# Nanobody substitutions against a Pontibacter DUF6884 domain-containing protein

Target sequence: MAIVYLISCVSVKKASKAAAADLYISSWFKKARAYTEKRADAWFILSAQYGLVRPDALIEPYEKTLNAMRKKERLEWADNVMKSILSNTTVGDHVVFLAGARYREFLAGRLSQLGYTVEAPLANMGIGEQLSWLGENKK

Starting nanobody: QVQLVESGGGLVRTGGSLRLSCAASGSIGPNTVIKWYRQAPGLQREWIATIVDEKYPYYASSVEGRFTGSRENEETVYLYLNNLEPEDTAVYYCEVFVLPTRRTYWGQGTQVTVSS

The two are predicted to dock like this:
Amino acid sequence: MAIVYLISCVSVKKASKAAAADLYISSWFKKARAYTEKRADAWFILSAQYGLVRPDALIEPYEKTLNAMRKKERLEWADNVMKSILSNTTVGDHVVFLAGARYREFLAGRLSQLGYTVEAPLANMGIGEQLSWLGENKK
Amino acid sequence: QVQLVESGGGLVRTGGSLRLSCAASGSIGPNTVIKWYRQAPGLQREWIATIVDEKYPYYASSVEGRFTGSRENEETVYLYLNNLEPEDTAVYYCEVFVLPTRRTYWGQGTQVTVSS
């Protein structure tokens, strides 16, 4: 049983191709990555463009965000991401979302119904609260 | 405690069909998640399907539209393989995850061979 983190970030990206873990340059993402790398057995990026992305995968920068998608598009995105999660994880794994509501809304419930333990510790927090929570001594 | 036995594999020509079964030695109950995997010689195991009930079936893109999983009863599940191709040649495994106990059971596999 593994602990798997799923991170999404809609912030400014590098101008050119990079490993997914290095593509996002915001303070928020750097803190979320650091928090995750100390605690996760595996972690992935939730990309509006590429779906579920391994941290070491080389990807191009993109502007697409779920926040700008219609519901039908978000459902289609979620269906594809679910296939990737099932391919890369084991049922019963513990999934932690460091991701916004639009990225979680069609994944969290489906994962729970399939036997995953799911949590979203940043839910209902503003950006300042999230940054404070991501501090190393947060427990 | 629970043993799973896959069966229904065999030799079939391209375009053919098979029905795989996964039979439990006792009741596995309704609160289970069924997964199917396959493994060709020298390759890593590949996830191909996850089924709870008809409400949330998931299939890998390589088999979607050709393979269908179903639950027959509390002891037996099926995987229907249609329009088989040589690339589908592998040992097929079922995995049962029991939600209340969080226990996992595996079968020993059944060989599927698709000739051209």

Numbering runs sequentially along each chain and follows no antibody scheme. The site on the target spans helical residues around Leu86 and Leu114 and nearby loops carrying Val91, Gly92 and Gly115. All structures and binding effects here are computed, not measured, and may be mistaken.

Each variant is built on and compared with the best design so far, called the template. Substitutions are always in the nanobody, and the residues they contact belong to the target.

## The face over target Leu86, Val91 and Leu114

The first variant combines Y58L and F97L. Tyr58 in CDR2 lies against target Met82, Leu86 and Leu114, while Phe97 in CDR3 covers Val91, Gly92 and Gly115. The pair is predicted to bind far worse, and no reliable pose emerges. Leucine is still hydrophobic but may not replace the broad surface of a ring.

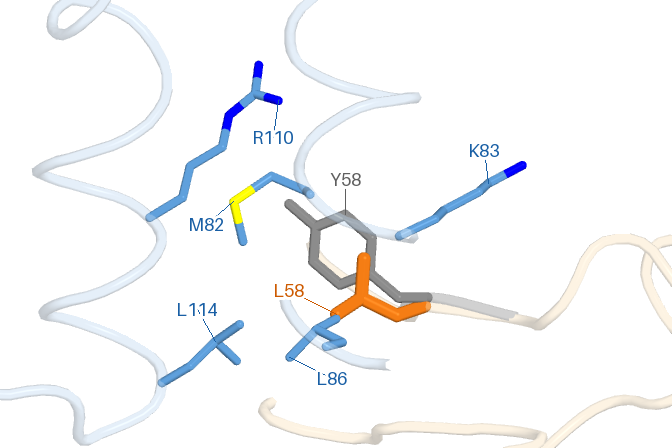
Y58L laid onto the template's pose near target Met82, Leu86 and Leu114, with the old side chain gray, the new one orange and target residues blue. Each close-up shows one of several predicted models, with close polar atoms joined by dashes; the description keeps to bonds found in a majority of the models.

Next come K35T and F97Y, at two residues that rest on target Val91. The modelled interaction gets much weaker, with no trustworthy placement. Threonine lacks lysine's reach, and tyrosine's hydroxyl may be awkward to bury, so either could be responsible.

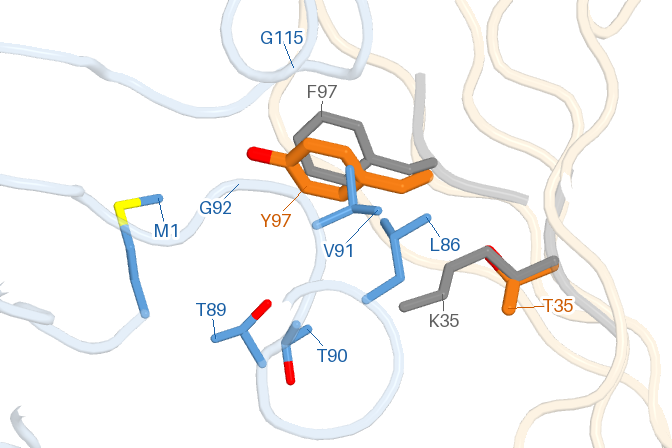
F97Y and K35T laid onto the template's pose near target Thr89, Val91, Gly92 and Gly115.

V33M changes a CDR1 valine touching target Val91 and Leu114, and Y59Q changes a tyrosine that only grazes Lys83. This variant scores far below the template, and its position is uncertain. Methionine may be too long for the space the valine occupies.

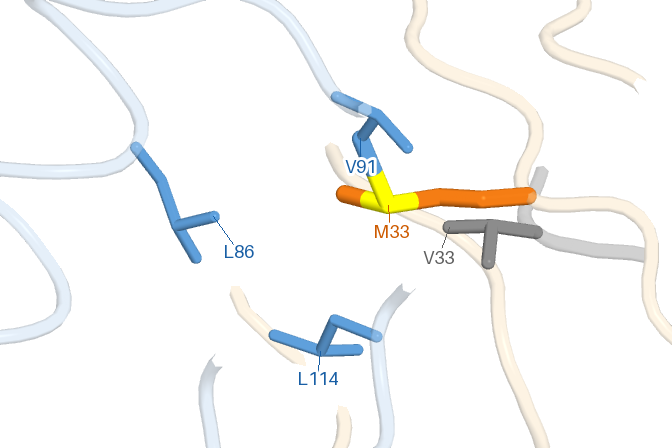
V33M beside target Leu86, Val91 and Leu114.

## Around target Gln113 and the Val91 loop

V52L replaces a CDR2 contact with target Leu114, and L99R replaces a CDR3 leucine that skims Gln113, Leu114 and Gly115. The combination is predicted to bind better and becomes the template. Leu52 rests against Gln113, and Arg99 hydrogen-bonds to that residue's backbone. Carbonyls near a helix end often lack partners, which could suit a long donor like arginine, though Leu52 may also contribute.

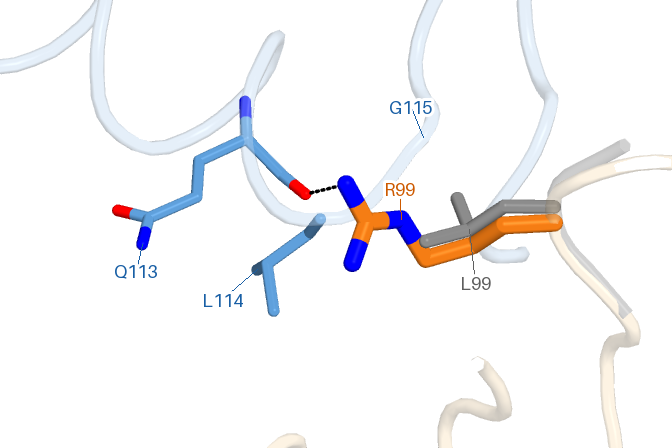
L99R beside target Gln113, Leu114 and Gly115.

In this template, Lys35 hydrogen-bonds to the backbone of target Leu86 and Thr89, and Leu52 touches Gln113. Substituting both, as K35N and L52N, is predicted to weaken binding greatly, leaving no dependable pose. Asparagine can donate hydrogen bonds but is probably too short to stand in for the lysine, and it makes position 52 polar.

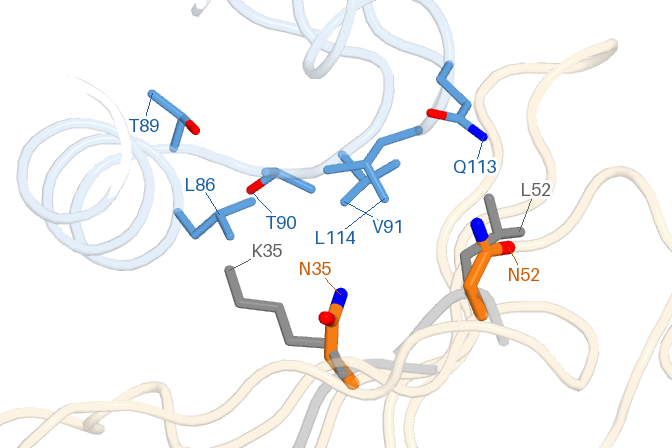
K35N and L52N laid onto the template's pose near target Leu86, Thr89, Gln113 and Leu114.

V33T alters the valine on target Val91 and Leu114, while T104N alters a CDR3 residue with no lasting contact. The modelled interaction gets stronger, and both are carried forward. Thr33 keeps the Val91 contact and hydrogen-bonds to the Leu114 backbone, Asn104 bonds to the Val91 backbone, and nanobody Thr50 now meets Leu114. Threonine offers valine's shape plus a hydroxyl, but either new bond could account for the gain.

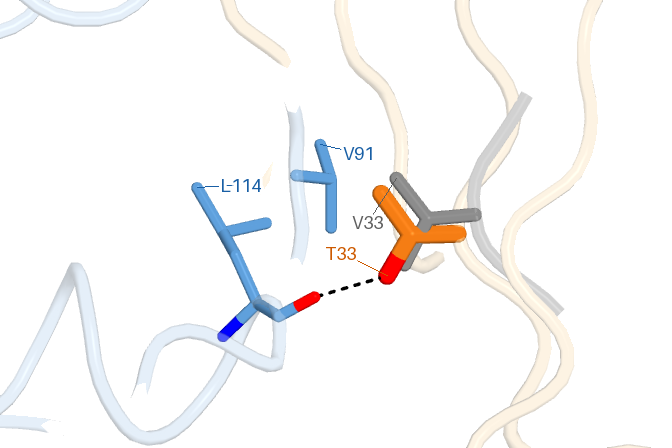
V33T beside target Val91 and Leu114.

Y58S and N104Y follow, replacing the ring over target Met82, Leu86 and Leu114 and the amide bonded to Val91. The result scores far below the template and cannot be placed reliably. Serine would leave the hydrophobic patch largely uncovered, and tyrosine may be too bulky beside the loop.

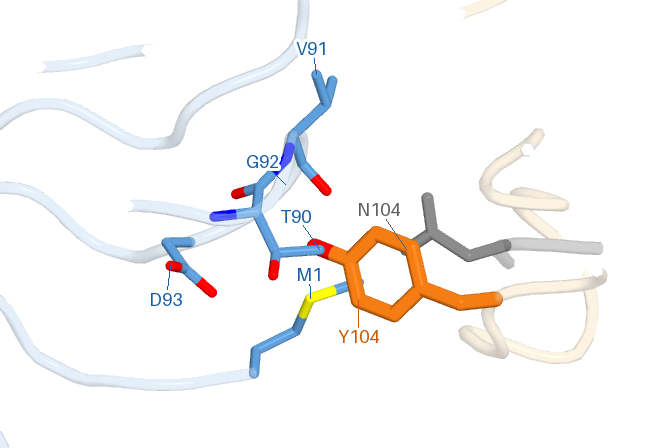
N104Y laid onto the template's pose near target Thr90, Val91 and Gly92.

K35I and Y56I change the lysine bonded to the target Thr89 backbone and a CDR2 tyrosine lying on Gln113. Predicted binding is much worse, again without a credible pose. An isoleucine side chain can neither donate the lysine's hydrogen bond nor present a flat ring.

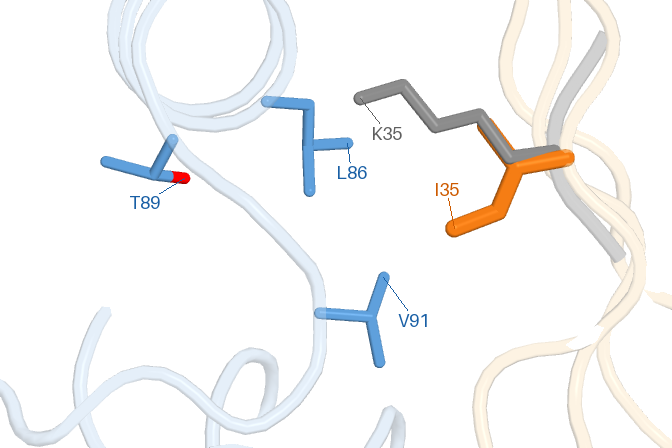
K35I laid onto the template's pose near target Leu86, Thr89 and Val91.

## CDR2 and the target helices

P57Q replaces a proline with no stable target contact, and Y58F removes the hydroxyl from the ring on target Met82, Leu86 and Leu114. This variant scores above the template and takes its place. Phe58 keeps those contacts and adds Arg110, which nanobody Tyr56 now also touches. Gln57 makes no lasting contact. A fully nonpolar ring may settle better here, although removing the proline could also relax the loop.

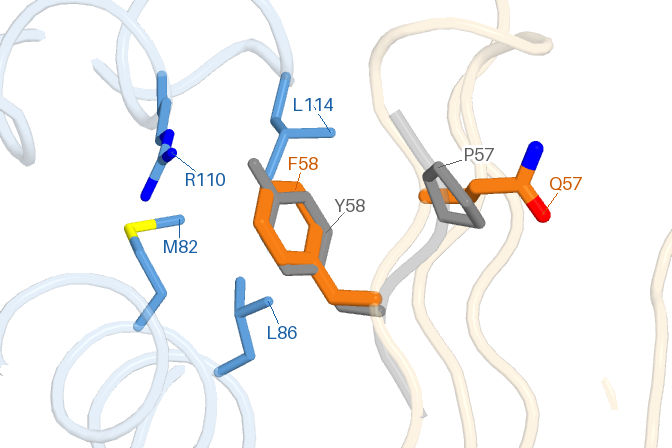
Y58F and P57Q near target Met82, Leu86, Arg110 and Leu114.

Y56L and N104Q change the tyrosine on target Arg110 and Gln113 and the asparagine bonded to the Val91 backbone. The modelled interaction gets far weaker. Gln104 preserves the bond, while Leu56 touches Gln113 and Leu114 but not Arg110. Nanobody Phe58 loses Arg110 and Leu114, and nanobody Ser61 loses its hydrogen bond to Lys83. Despite small gains elsewhere, this suggests that Tyr56 helps seat the neighbouring CDR2 residues.

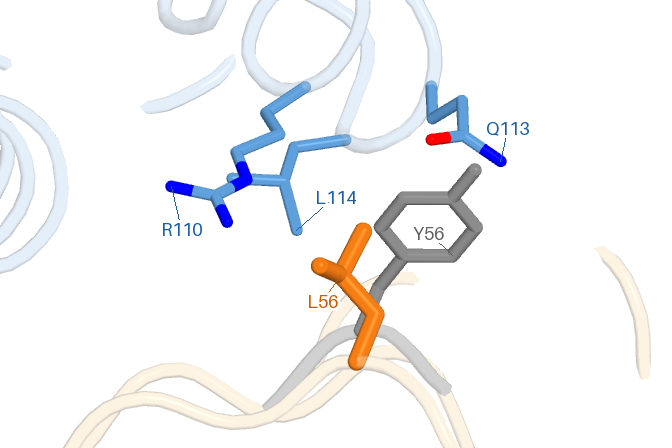
Y56L beside target Arg110, Gln113 and Leu114.

T33F is paired with Y56S. Thr33 touches target Val91 and Leu114 and bonds to the Leu114 backbone, and Tyr56 covers Arg110 and Gln113. The pair is predicted to bind far worse, with no settled pose. Like methionine earlier, phenylalanine may overfill position 33, while serine gives up the ring at 56.

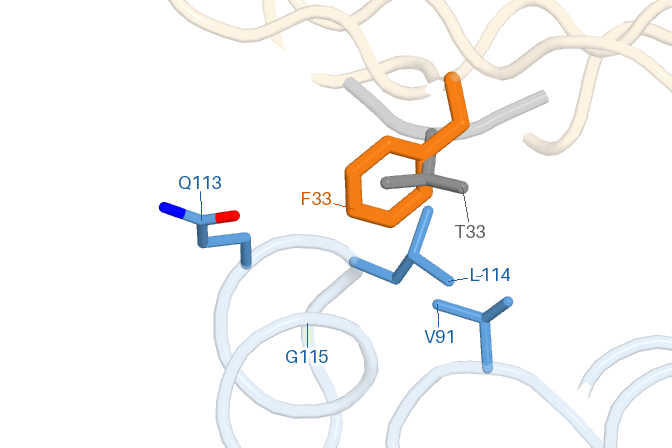
T33F beside target Val91, Gln113, Leu114 and Gly115.

F58V changes the ring spanning target Met82, Leu86, Arg110 and Leu114. It comes with R102N, at a CDR3 arginine that hydrogen-bonds to Thr117 and the backbone of Gly92 and Gly115. Together they are predicted to weaken binding sharply. Val58 reaches only Lys83 and Leu86, and Asn102 holds no lasting contact. Both side chains appear too short, and added contacts from nanobody Lys35 and Leu52 do not compensate.

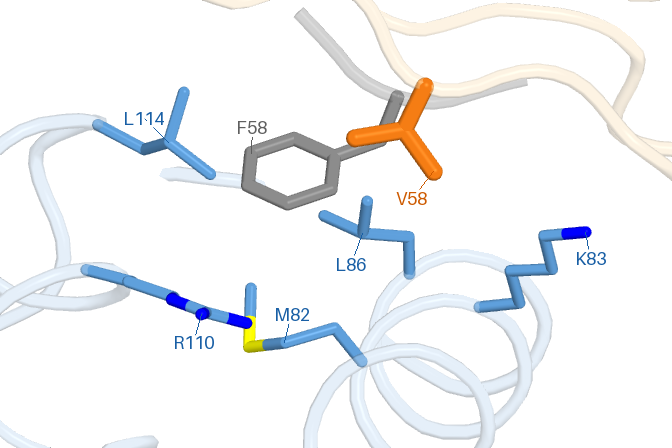
F58V beside target Met82, Lys83, Leu86, Arg110 and Leu114.

Y56R and Y59Q replace the tyrosine on target Arg110 and Gln113 and the one brushing Lys83. The variant scores far below the template. It adopts a different pose, with Arg56 forming a salt bridge to target Asp93 and Gln59 making a backbone hydrogen bond with target Arg54. A positive charge facing Arg110 may disfavor the original arrangement, though position 59 could also matter.

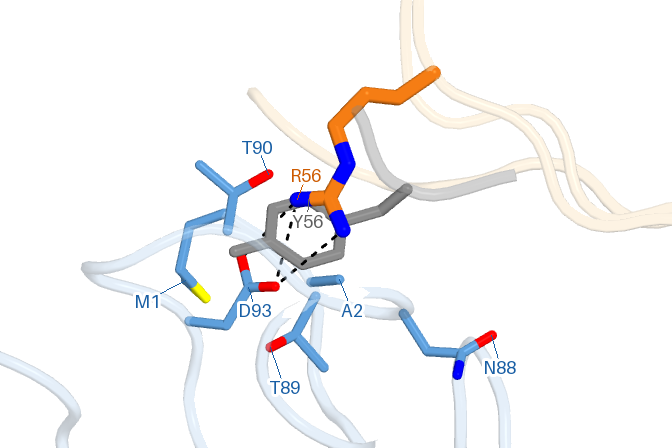
Y56R, with the earlier binder laid onto the new pose, near target Asn88, Thr90 and Asp93.

## CDR3 and the target loops

R99L and N104S change the residues bonded to the backbone of target Gln113 and Val91, respectively. The modelled interaction gets much weaker. Leu99 merely grazes Gly115 and Ser104 has no stable contact, although nanobody Lys35 gains contacts with Leu86 and Val91. Leucine has no side-chain donor and serine is probably too short, so the lost backbone bonds are a plausible cause.

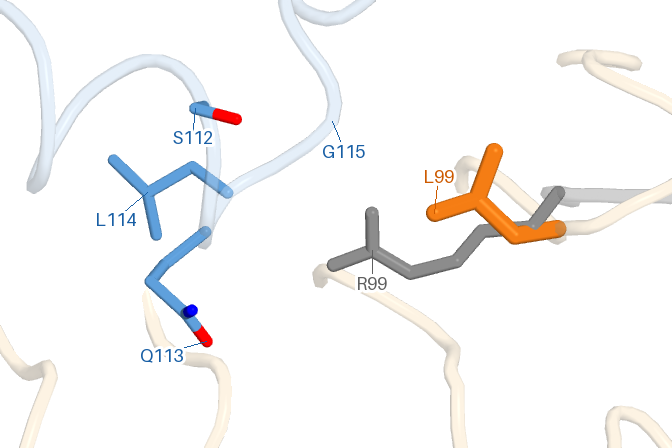
R99L beside target Gln113, Leu114 and Gly115.

F58L and F97W change the ring on target Met82, Leu86, Arg110 and Leu114 and the ring on Val91, Gly92 and Gly115. This design is predicted to bind far worse. Trp97 keeps its predecessor's contacts and adds a hydrogen bond to the Val91 backbone, but Leu58 retains only Leu86. Some neighbours gain contacts, yet nanobody Thr50 loses Leu114, Ser61 its bond to Lys83, and Arg102 its bond to Gly92. Lost coverage at 58 may outweigh the new bond, or the larger tryptophan may shift the interface.

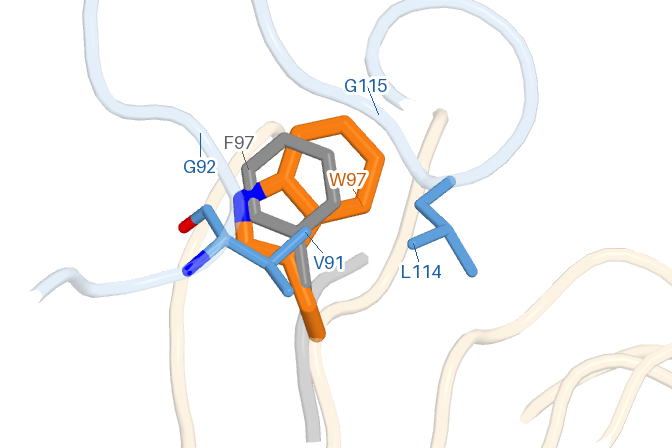
F97W beside target Val91, Gly92, Leu114 and Gly115.

## What the target wants from a binder

The best design carries V33T, V52L, P57Q, Y58F, L99R and T104N. It has a confidently modelled interface and is predicted to bind far better than the start.

Final nanobody: QVQLVESGGGLVRTGGSLRLSCAASGSIGPNTTIKWYRQAPGLQREWIATILDEKYQFYASSVEGRFTGSRENEETVYLYLNNLEPEDTAVYYCEVFVRPTRRNYWGQGTQVTVSS

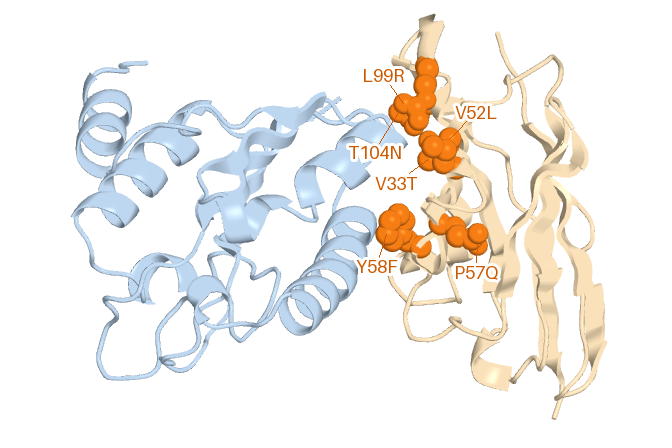
The final complex, with the target pale blue, the nanobody pale orange and side chains that differ from the start shown as orange spheres.

Because substitutions came in pairs, single-position preferences remain inferences. The predictions favor aromatic rings over the target's exposed surface: Phe58 on Met82, Leu86, Arg110 and Leu114, Tyr56 on Arg110 and Gln113, and Phe97 on Val91 and the glycines. The nanobody's unchanged Trp47 and Thr50 add packing around Leu86, while its Ser61 and Glu64 engage target Lys83.

They also favor donors long enough to reach the target backbone: Lys35 to Thr89, Arg99 to Gln113, Arg102 to Gly92 and Gly115, and Asn104 to Val91. Position 33 appears to need a small branched residue, with threonine able to bond to the Leu114 backbone.

The predictions argue against bulk at 33, nonaromatic residues at 56 or 58, departures from phenylalanine at 97, and shortening the donors. An added hydrogen bond or salt bridge is not expected to help when the surrounding packing is lost.